# A two-helix minibinder against FAM33A, one variant at a time

The binder covered a long, mostly helical surface of the protein FAM33A, where leucines, isoleucines and aromatic rings lay among polar and charged side chains. Structures and binding outcomes here all came from a prediction model, not from bench experiments.

Target sequence: MGHQFHQQIQRHQATDGVLNLFRKANHDLNFVHHSLEKEFQTLYPDNANPMKLVSRIKKIQEDISTLKGQCQDLLAAKQDLIDKAQRTLVENRNLVQRMQASVGIPLTGEDDEAFTNFQQIIEEWTMQVRSKIGDEKHDADSGDLNKLLFSAIVQSN

Starting binder: MKKIKKIIKKVKKSVKAEEDIVDHIMEKLKKKGGKDTKDVKEAEELQEKLDESLKLLEMLKEIFDDN

A model of the two together, with the target as the first chain:
């Protein structure tokens, strides 16, 4: 059980690293495209099969899209677990407080700080995840770089 | 992320304190009203819900743990 959870945590951190690899792979494909244009000026029939190159590039683009979808699914599963925990904690705290009032036991206020801090951190994490997903759909390279640096900091701890 | 792990630990402590409170409530209810009252069954159900929330918090802690 704990070994499986550690592997899942490493997969989630590797998901953020995979997003960085997607950006680099796209850059490398553009470089290859320019390099191949210069080589085609010599026209080697045995060496030139542009349909194979297009097919390889298309497959790489499909694989990148699939990996991006898998990363998004993992982040969504993480968020769903967090939302479930938050809802359960609030419901259970309310039930405990109602039982305390029912039997006349005084309520304590010390638990409120921990639950408030939990809610605040969850909201911060949710905003960070939504910013990553939103920036992935934008074309801004500098925005992507900032997100990748933030992800590396979180991943490296 | 490092703040999340520390906060999860504090929330787990708070949930365990809630379990102790529910235990005390169950003991009082059993002494006053008997063992099979509606209130005792509600307290037992709440104890199970608290145990489930501790399992959820442990899963969250492992997900954010880099060890």
């Amino acid at each position: 059980m704990g070994h499986q959870f550690h592997q899942q945590i490493q997969r989630h951190q590797a998901t953020d690293g995979v997003l960085n690899l997607f950006r680099k792979a796209n850059h490398d494909l553009n470089f290859v495209h320019h390099s191949l244009e210069k080589e085609f000026q010599t026209l080697y029939p045995d060496n030139a099969n542009p349909m194979k190159l297009v097919s390889r590039i298309k497959k790489i683009q499909e694989d990148i899209s699939t990996l991006k979808g898998q990363c998004q699914d993992l982040l969504a599963a993480k968020q769903d677990l967090i939302d479930k925990a938050q809802r359960t904690l609030v419901e259970n705290r309310n039930l405990v407080q109602r039982m305390q009032a029912s039997v006349g036991i005084p309520l304590t206020g010390e638990d409120d700080e921990a639950f408030t801090n939990f809610q605040q951190i969850i909201e911060e994490w949710t905003m960070q995840v939504r910013s990553k997903i939103g920036d992935e759909k934008h074309d801004a390279d500098s925005g992507d770089l900032n997100k990748l640096l933030f992800s590396a900091i979180v991943q490296s701890n | 992320m490092k703040k999340i792990k520390k906060i999860i630990k504090k929330v787990k402590k708070s949930v365990k304190a809630e379990e102790d409170i529910v235990d005390h409530i169950m003991e009082k209810l059993k002494k006053k009203g008997g063992k099979d009252t509606k209130d005792v069954k509600e307290a037992e159900e709440l104890q199970e819900k608290l145990d489930e929330s501790l399992k959820l918090l442990e899963m969250l802690k492992e997900i954010f743990d880099d060890n």

The 67-residue binder laid two helices across a region running from target Lys78 to Trp125. Each variant was built on, and compared with, the best design so far, called the template.

## 1. Ile7 to Glu and Ser53 to Glu

This variant came out level with the template in the prediction and was set aside. In the binder's first helix, Glu7 kept isoleucine's contacts with target Asn117 and Ile121 but lost Phe118, as did binder Leu57. In the second helix, Glu53 hydrogen-bonded to target Asn92 and the Leu89 backbone, which serine had only grazed. Gains and losses may have cancelled.

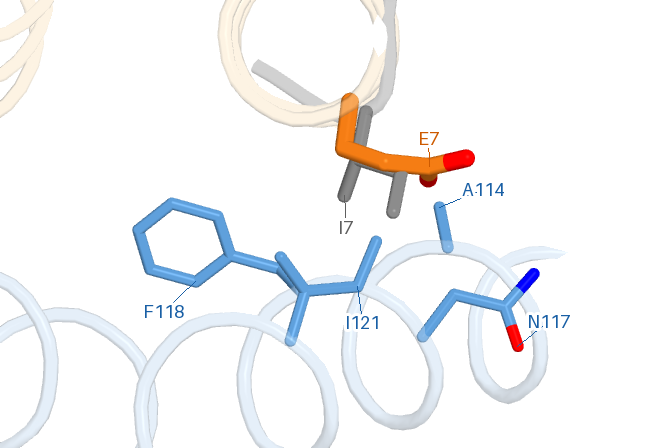
Ile7 to Glu beside target Asn117, Phe118 and Ile121, with the old side chain gray, the new one orange and target residues blue. Here and below, any dashes link polar atoms that lie close in one sampled model; the discussion ignores those that don't recur across predictions.

## 2. Leu57 to Ile and Leu60 to Phe

These second-helix replacements came out behind in the prediction. Ile57 still met target Leu89 but no longer Phe118, while Phe60 kept target Ile82 and Phe118 but lost Leu81. Both remained hydrophobic, so shape was the likelier problem.

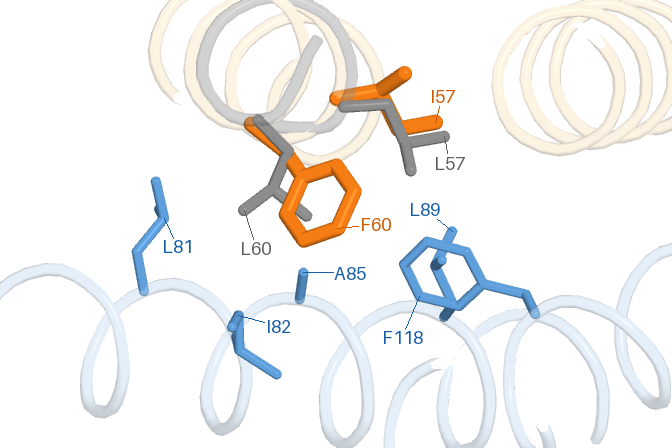
Leu57 to Ile and Leu60 to Phe among target Leu81, Ile82, Leu89 and Phe118.

## 3. Leu46 to Phe and Ile63 to Thr

The prediction put this pair far behind, and the model could not place the binder reliably. Binder Leu46 had nestled among target Asn92, Leu95, Val96 and Met99, while Ile63 had rested on Lys78. Crowding by the ring or weaker packing by polar threonine could have been responsible.

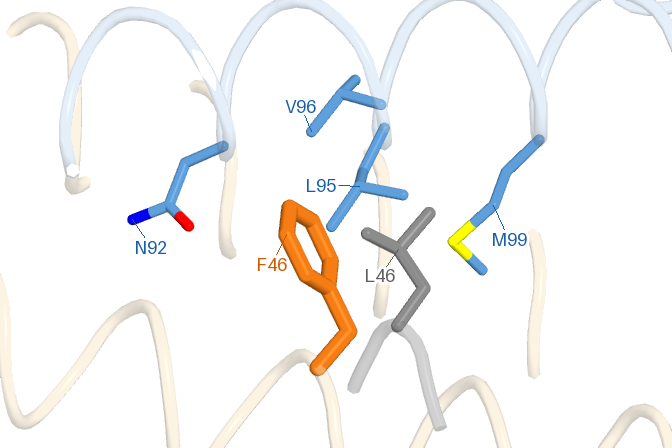
Leu46 to Phe near target Asn92, Leu95, Val96 and Met99.

## 4. Leu60 to Ala

Alanine came out ahead in the prediction, and this variant became the template. Leucine had pressed against target Leu81, Ile82 and Phe118, whereas alanine only brushed Phe118. The binder shifted, however: its Ile63 gained target Leu81 and Ile82, and its Glu52 formed a salt bridge with target Lys84, though its Phe64 left Lys78. Removing bulk apparently let neighboring residues settle better.

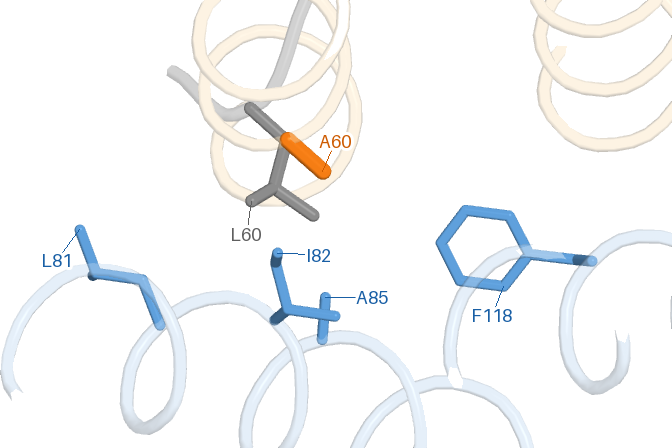
Leu60 to Ala facing target Leu81, Ile82, Ala85 and Phe118.

## 5. Leu46 to Gln and Leu57 to Tyr

With these replacements the design fell far behind in the prediction, and no dependable binding position emerged. Glutamine brought a polar amide to the patch around target Leu95 and Val96. Tyrosine put a large ring where leucine had fitted against target Leu89 and Phe118. Either could have disrupted the packing.

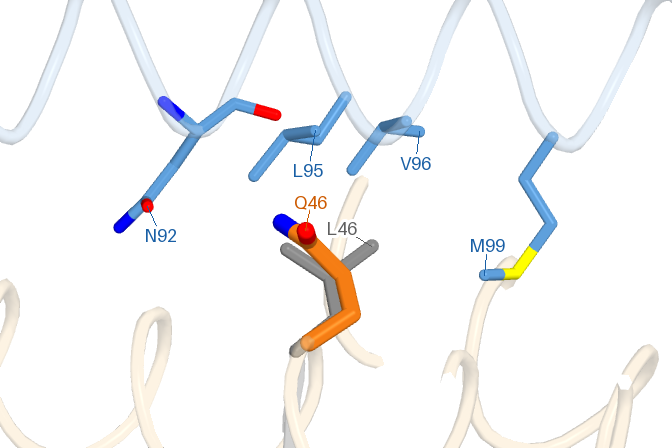
Leu46 to Gln near target Leu95, Val96 and Met99, with the variant laid onto the earlier design's pose.

## 6. His24 to Glu

Glutamate came out about even in the prediction, so the template stayed. It leaned on target loop residue Ile105, which histidine had scarcely reached. Binder Lys28 and Leu29 gained target Ile105 and Val103 respectively, but binder Ile25 lost Ile105, and Ala43 and Leu46 lost Met99. Contacts seemed merely redistributed.

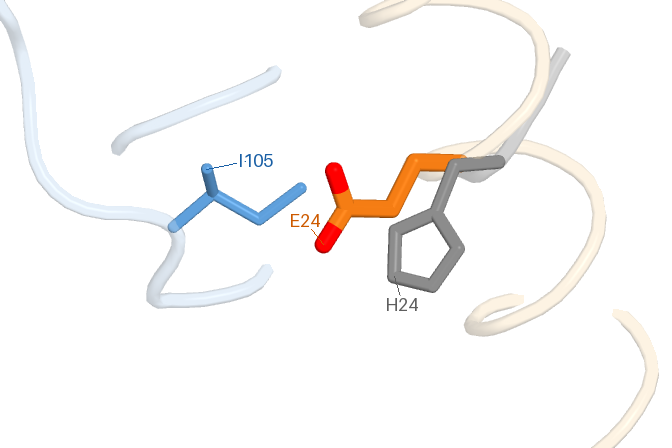
His24 to Glu next to target Ile105.

## 7. Ile21 to Val and Ile25 to Leu

Although chemically mild, this first-helix pair came out far behind in the prediction. Val21 preserved the contact with target Gln100. Leu25 kept target Met99 and Val103 but lost Gln100 and Ile105, and distant salt bridges to target Lys78 and Lys84 disappeared. Altered side-chain shape may have unsettled the whole binder, though neither replacement was tried alone.

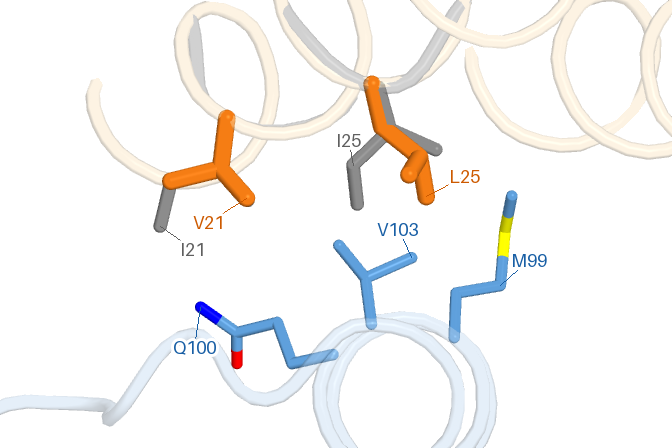
Ile21 to Val and Ile25 to Leu by target Met99, Gln100 and Val103, with the old binder laid onto the new pose.

## 8. Lys49 to Asn and Ile63 to Leu

This variant trailed far behind the template in the prediction. Asn49 kept the backbone hydrogen bond to target Asn92. Leu63 held target Lys78 and Leu81 but lost isoleucine's contacts with Ile82 and Trp125, and the salt bridges to target Lys78 and Lys84 vanished. Isoleucine, which branches nearer the backbone, perhaps filled this corner better.

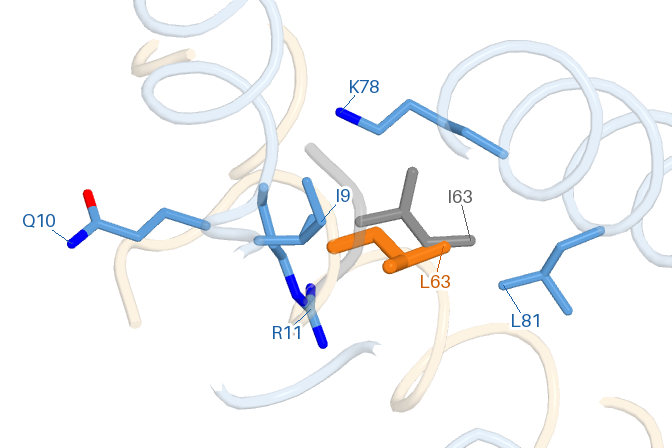
Ile63 to Leu with target Ile9, Gln10, Arg11, Lys78 and Leu81, the old binder laid onto the new pose.

## 9. Ala60 to Gly

Glycine came out far behind in the prediction. A faint touch on target Phe118 gave way to one on Leu81, and binder Glu52 lost its salt bridge to target Lys84. These modest changes hardly explained the drop. Glycine's flexibility may have weakened the helix, whereas alanine was both small and helix-favoring.

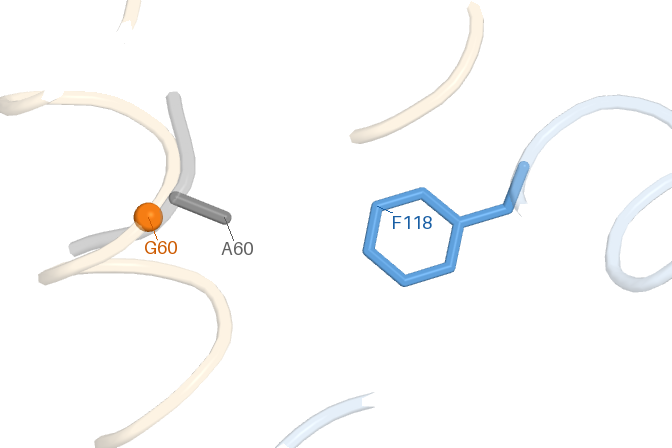
Ala60 to Gly opposite target Phe118.

## 10. Ile8 to Leu and Val11 to Met

In the prediction, these first-helix replacements landed behind the template. Leu8 lost isoleucine's contact with target Phe118. Val11 had sat among target Leu89, Ala114, Phe115 and Phe118, but methionine retained only Leu89. Compact, branched side chains seemed better matched to this aromatic patch.

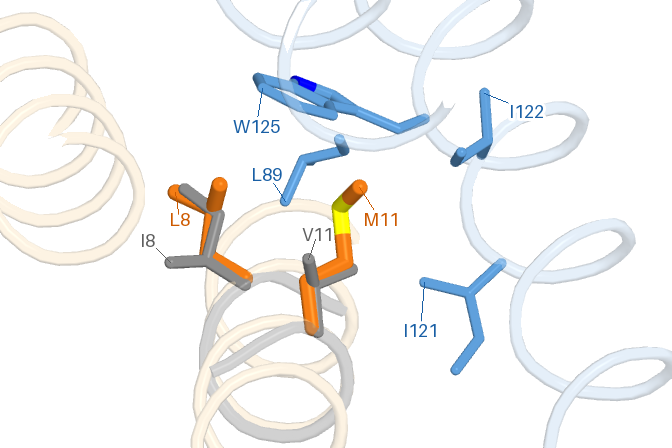
Ile8 to Leu and Val11 to Met with target Leu89, Ile121, Ile122 and Trp125, the old binder laid onto the new pose.

## 11. Ser14 to Ala and Ala17 to Arg

Together these came out ahead in the prediction and joined Ala60 in the template. Ala14 lay against target Asp111 and Phe115 as serine had, although binder Val11 lost Phe115. Where Ala17 had made no lasting contact, arginine formed salt bridges with target Glu110 and Asp111. Charge pairing was a plausible source of the gain, but Ala14 may also have helped by steadying the helix.

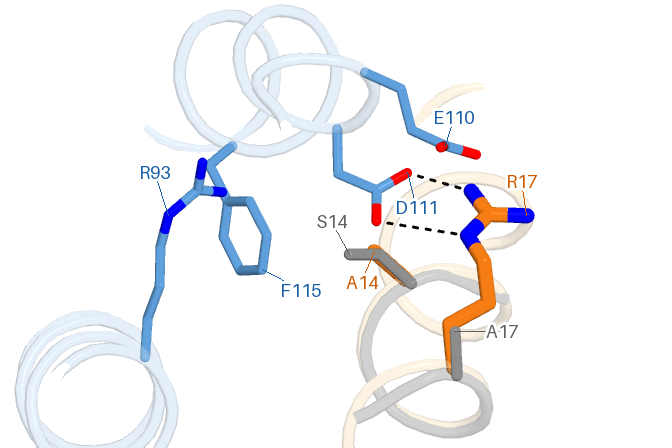
Ser14 to Ala and Ala17 to Arg near target Arg93, Glu110, Asp111 and Phe115.

## 12. Asp66 to Asn

The prediction placed this variant neither ahead nor behind, and it was not kept. Near the binder's C-terminus, aspartate had only skimmed target Lys78, and asparagine made no persistent contact. The charge evidently contributed little in this template.

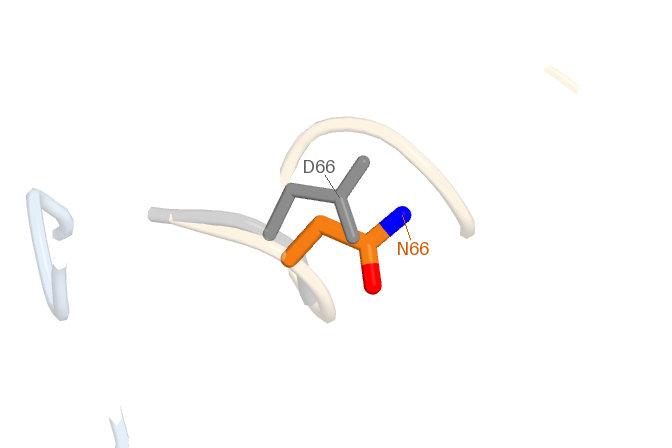
Asp66 to Asn, with the old binder laid onto the new pose and no target residue close enough to draw.

## 13. Leu57 to Val and Phe64 to Tyr

Here the design came out far behind in the prediction. The shorter Val57 kept target Leu89 but lost Phe118, as did binder Ile8. Tyr64 kept target Ile82 and Trp125 but lost Ile121. Insufficient reach at 57, or a hydroxyl in the nonpolar surroundings of 64, could have accounted for it.

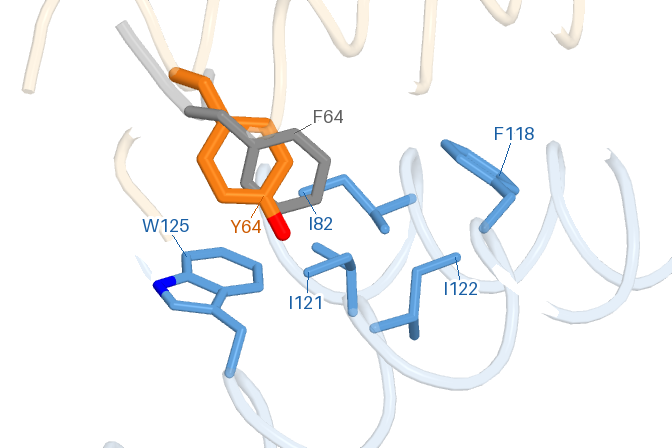
Phe64 to Tyr among target Ile82, Phe118, Ile121 and Trp125.

## 14. Gln47 to Leu and Glu52 to Tyr

This pair ran about level in the prediction, leaving the template unchanged. Position 47 stayed clear of the target with either residue. Glu52 had no stable contact in this template, whereas tyrosine lay against target Lys84 and hydrogen-bonded to it. Binder Val22 also gained target Val96 and Met99, yet the extra contacts brought no clear predicted benefit.

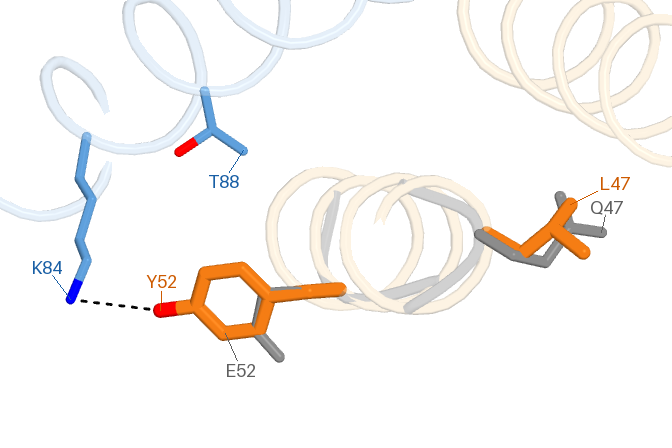
Gln47 to Leu and Glu52 to Tyr, with target Lys84 and Thr88.

## 15. Leu50 to Val and Ser53 to Gly

The smaller residues came out behind in the prediction. Leu50 had rested on target Asn92, but valine only grazed Asn92 and Val96. Gly53, like serine, lightly touched target Thr88, Leu89 and Asn92. The binder's N-terminus moved toward target Gln128 and Lys132, and its Ile7 lost Asn117 and Phe118. Thinner packing or a more flexible helix may have allowed that drift.

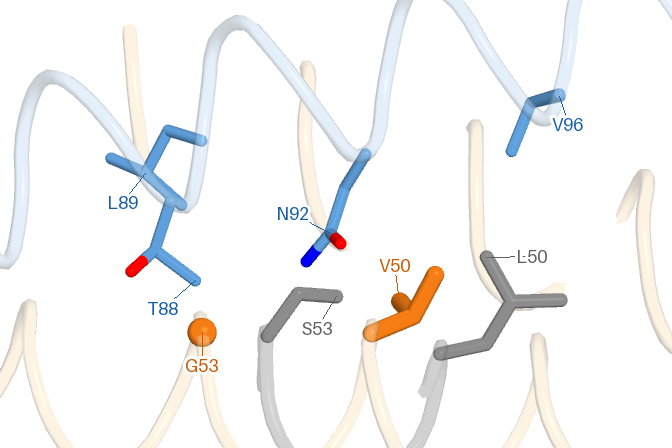
Leu50 to Val and Ser53 to Gly facing target Thr88, Leu89, Asn92 and Val96.

## 16. Ile7 to Leu and Leu46 to Asp

These replacements left the design far behind in the prediction. Leu7 kept isoleucine's contacts and added target Ala114. Asp46 kept target Leu95 and Met99 but lost Asn92 and Val96. A short, charged side chain on a hydrophobic patch was the likelier cause, consistent with the earlier variants that replaced Leu46.

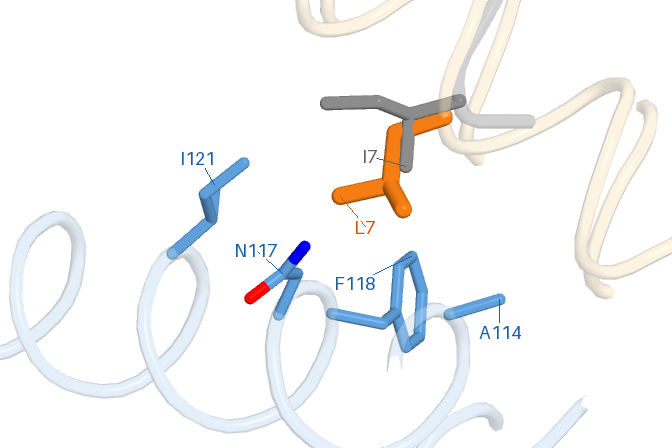
Ile7 to Leu beside target Ala114, Asn117, Phe118 and Ile121, with the old binder laid onto the new pose.

## 17. Arg17 to Gln and Ala60 to Val

The variant came out behind the template in the prediction. Neutral Gln17 lost the salt bridges to target Glu110 and Asp111, only brushing the latter. Val60 gained contacts with target Ile82 and Phe118, where alanine had just grazed Leu81. Lost charge pairing, renewed bulk or both could have been responsible.

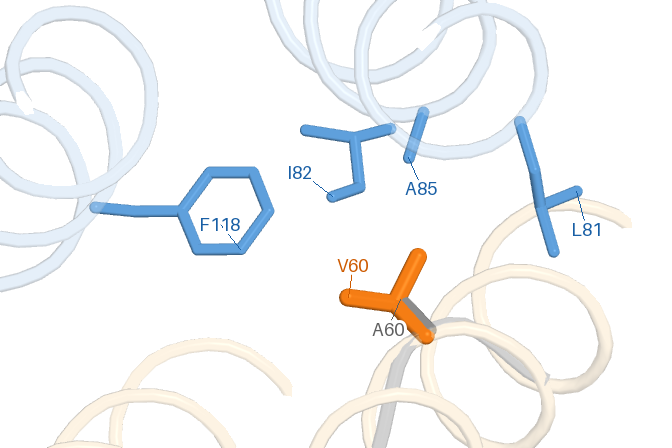
Ala60 to Val near target Leu81, Ile82, Ala85 and Phe118, with the old binder laid onto the new pose.

## The best design

The best design carried Ser14 to Ala, Ala17 to Arg and Leu60 to Ala. It came out far ahead of the starting binder in the prediction, with a confidently modelled interface.

Final binder: MKKIKKIIKKVKKAVKREEDIVDHIMEKLKKKGGKDTKDVKEAEELQEKLDESLKLLEMAKEIFDDN

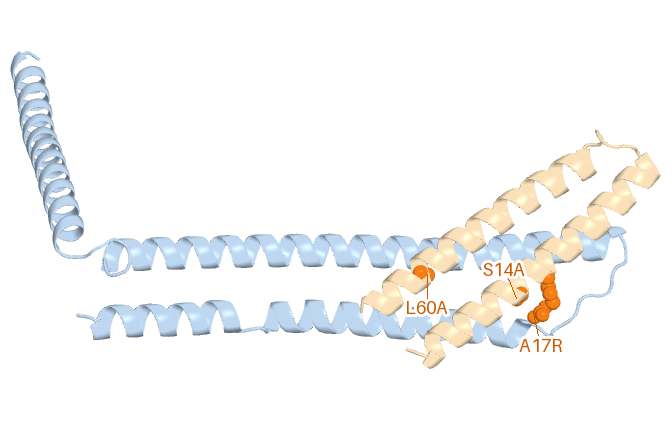
The whole final complex, with the target pale blue, the binder pale orange and side chains that differ from the start as orange spheres.

## What this target wants from a binder

The predictions favored hydrophobic side chains of particular shapes. Binder Ile7, Ile8, Val11 and Leu57 gathered around target Phe118, while Ile63 and Phe64 covered target Ile82 and Trp125. At the other end, binder Ile25 and Leu46 covered the patch around target Met99, with Leu50 on Asn92. Variants replacing Leu46, Leu57 or Ile63 always fell behind, although each included a second replacement, so individual blame remained uncertain.

The clearest preference was for alanine at binder position 60, which outperformed both leucine and glycine in single replacements. The predictions also favored Arg17, facing the target's acidic Glu110 and Asp111, together with Ala14. Binder positions 24, 47, 52 and 66 tolerated the replacements tried.

The predictions argued against glycine within the second helix, bulk at 60, and polar or aromatic residues at 46. They also cautioned against treating leucine, isoleucine and valine as interchangeable on this surface.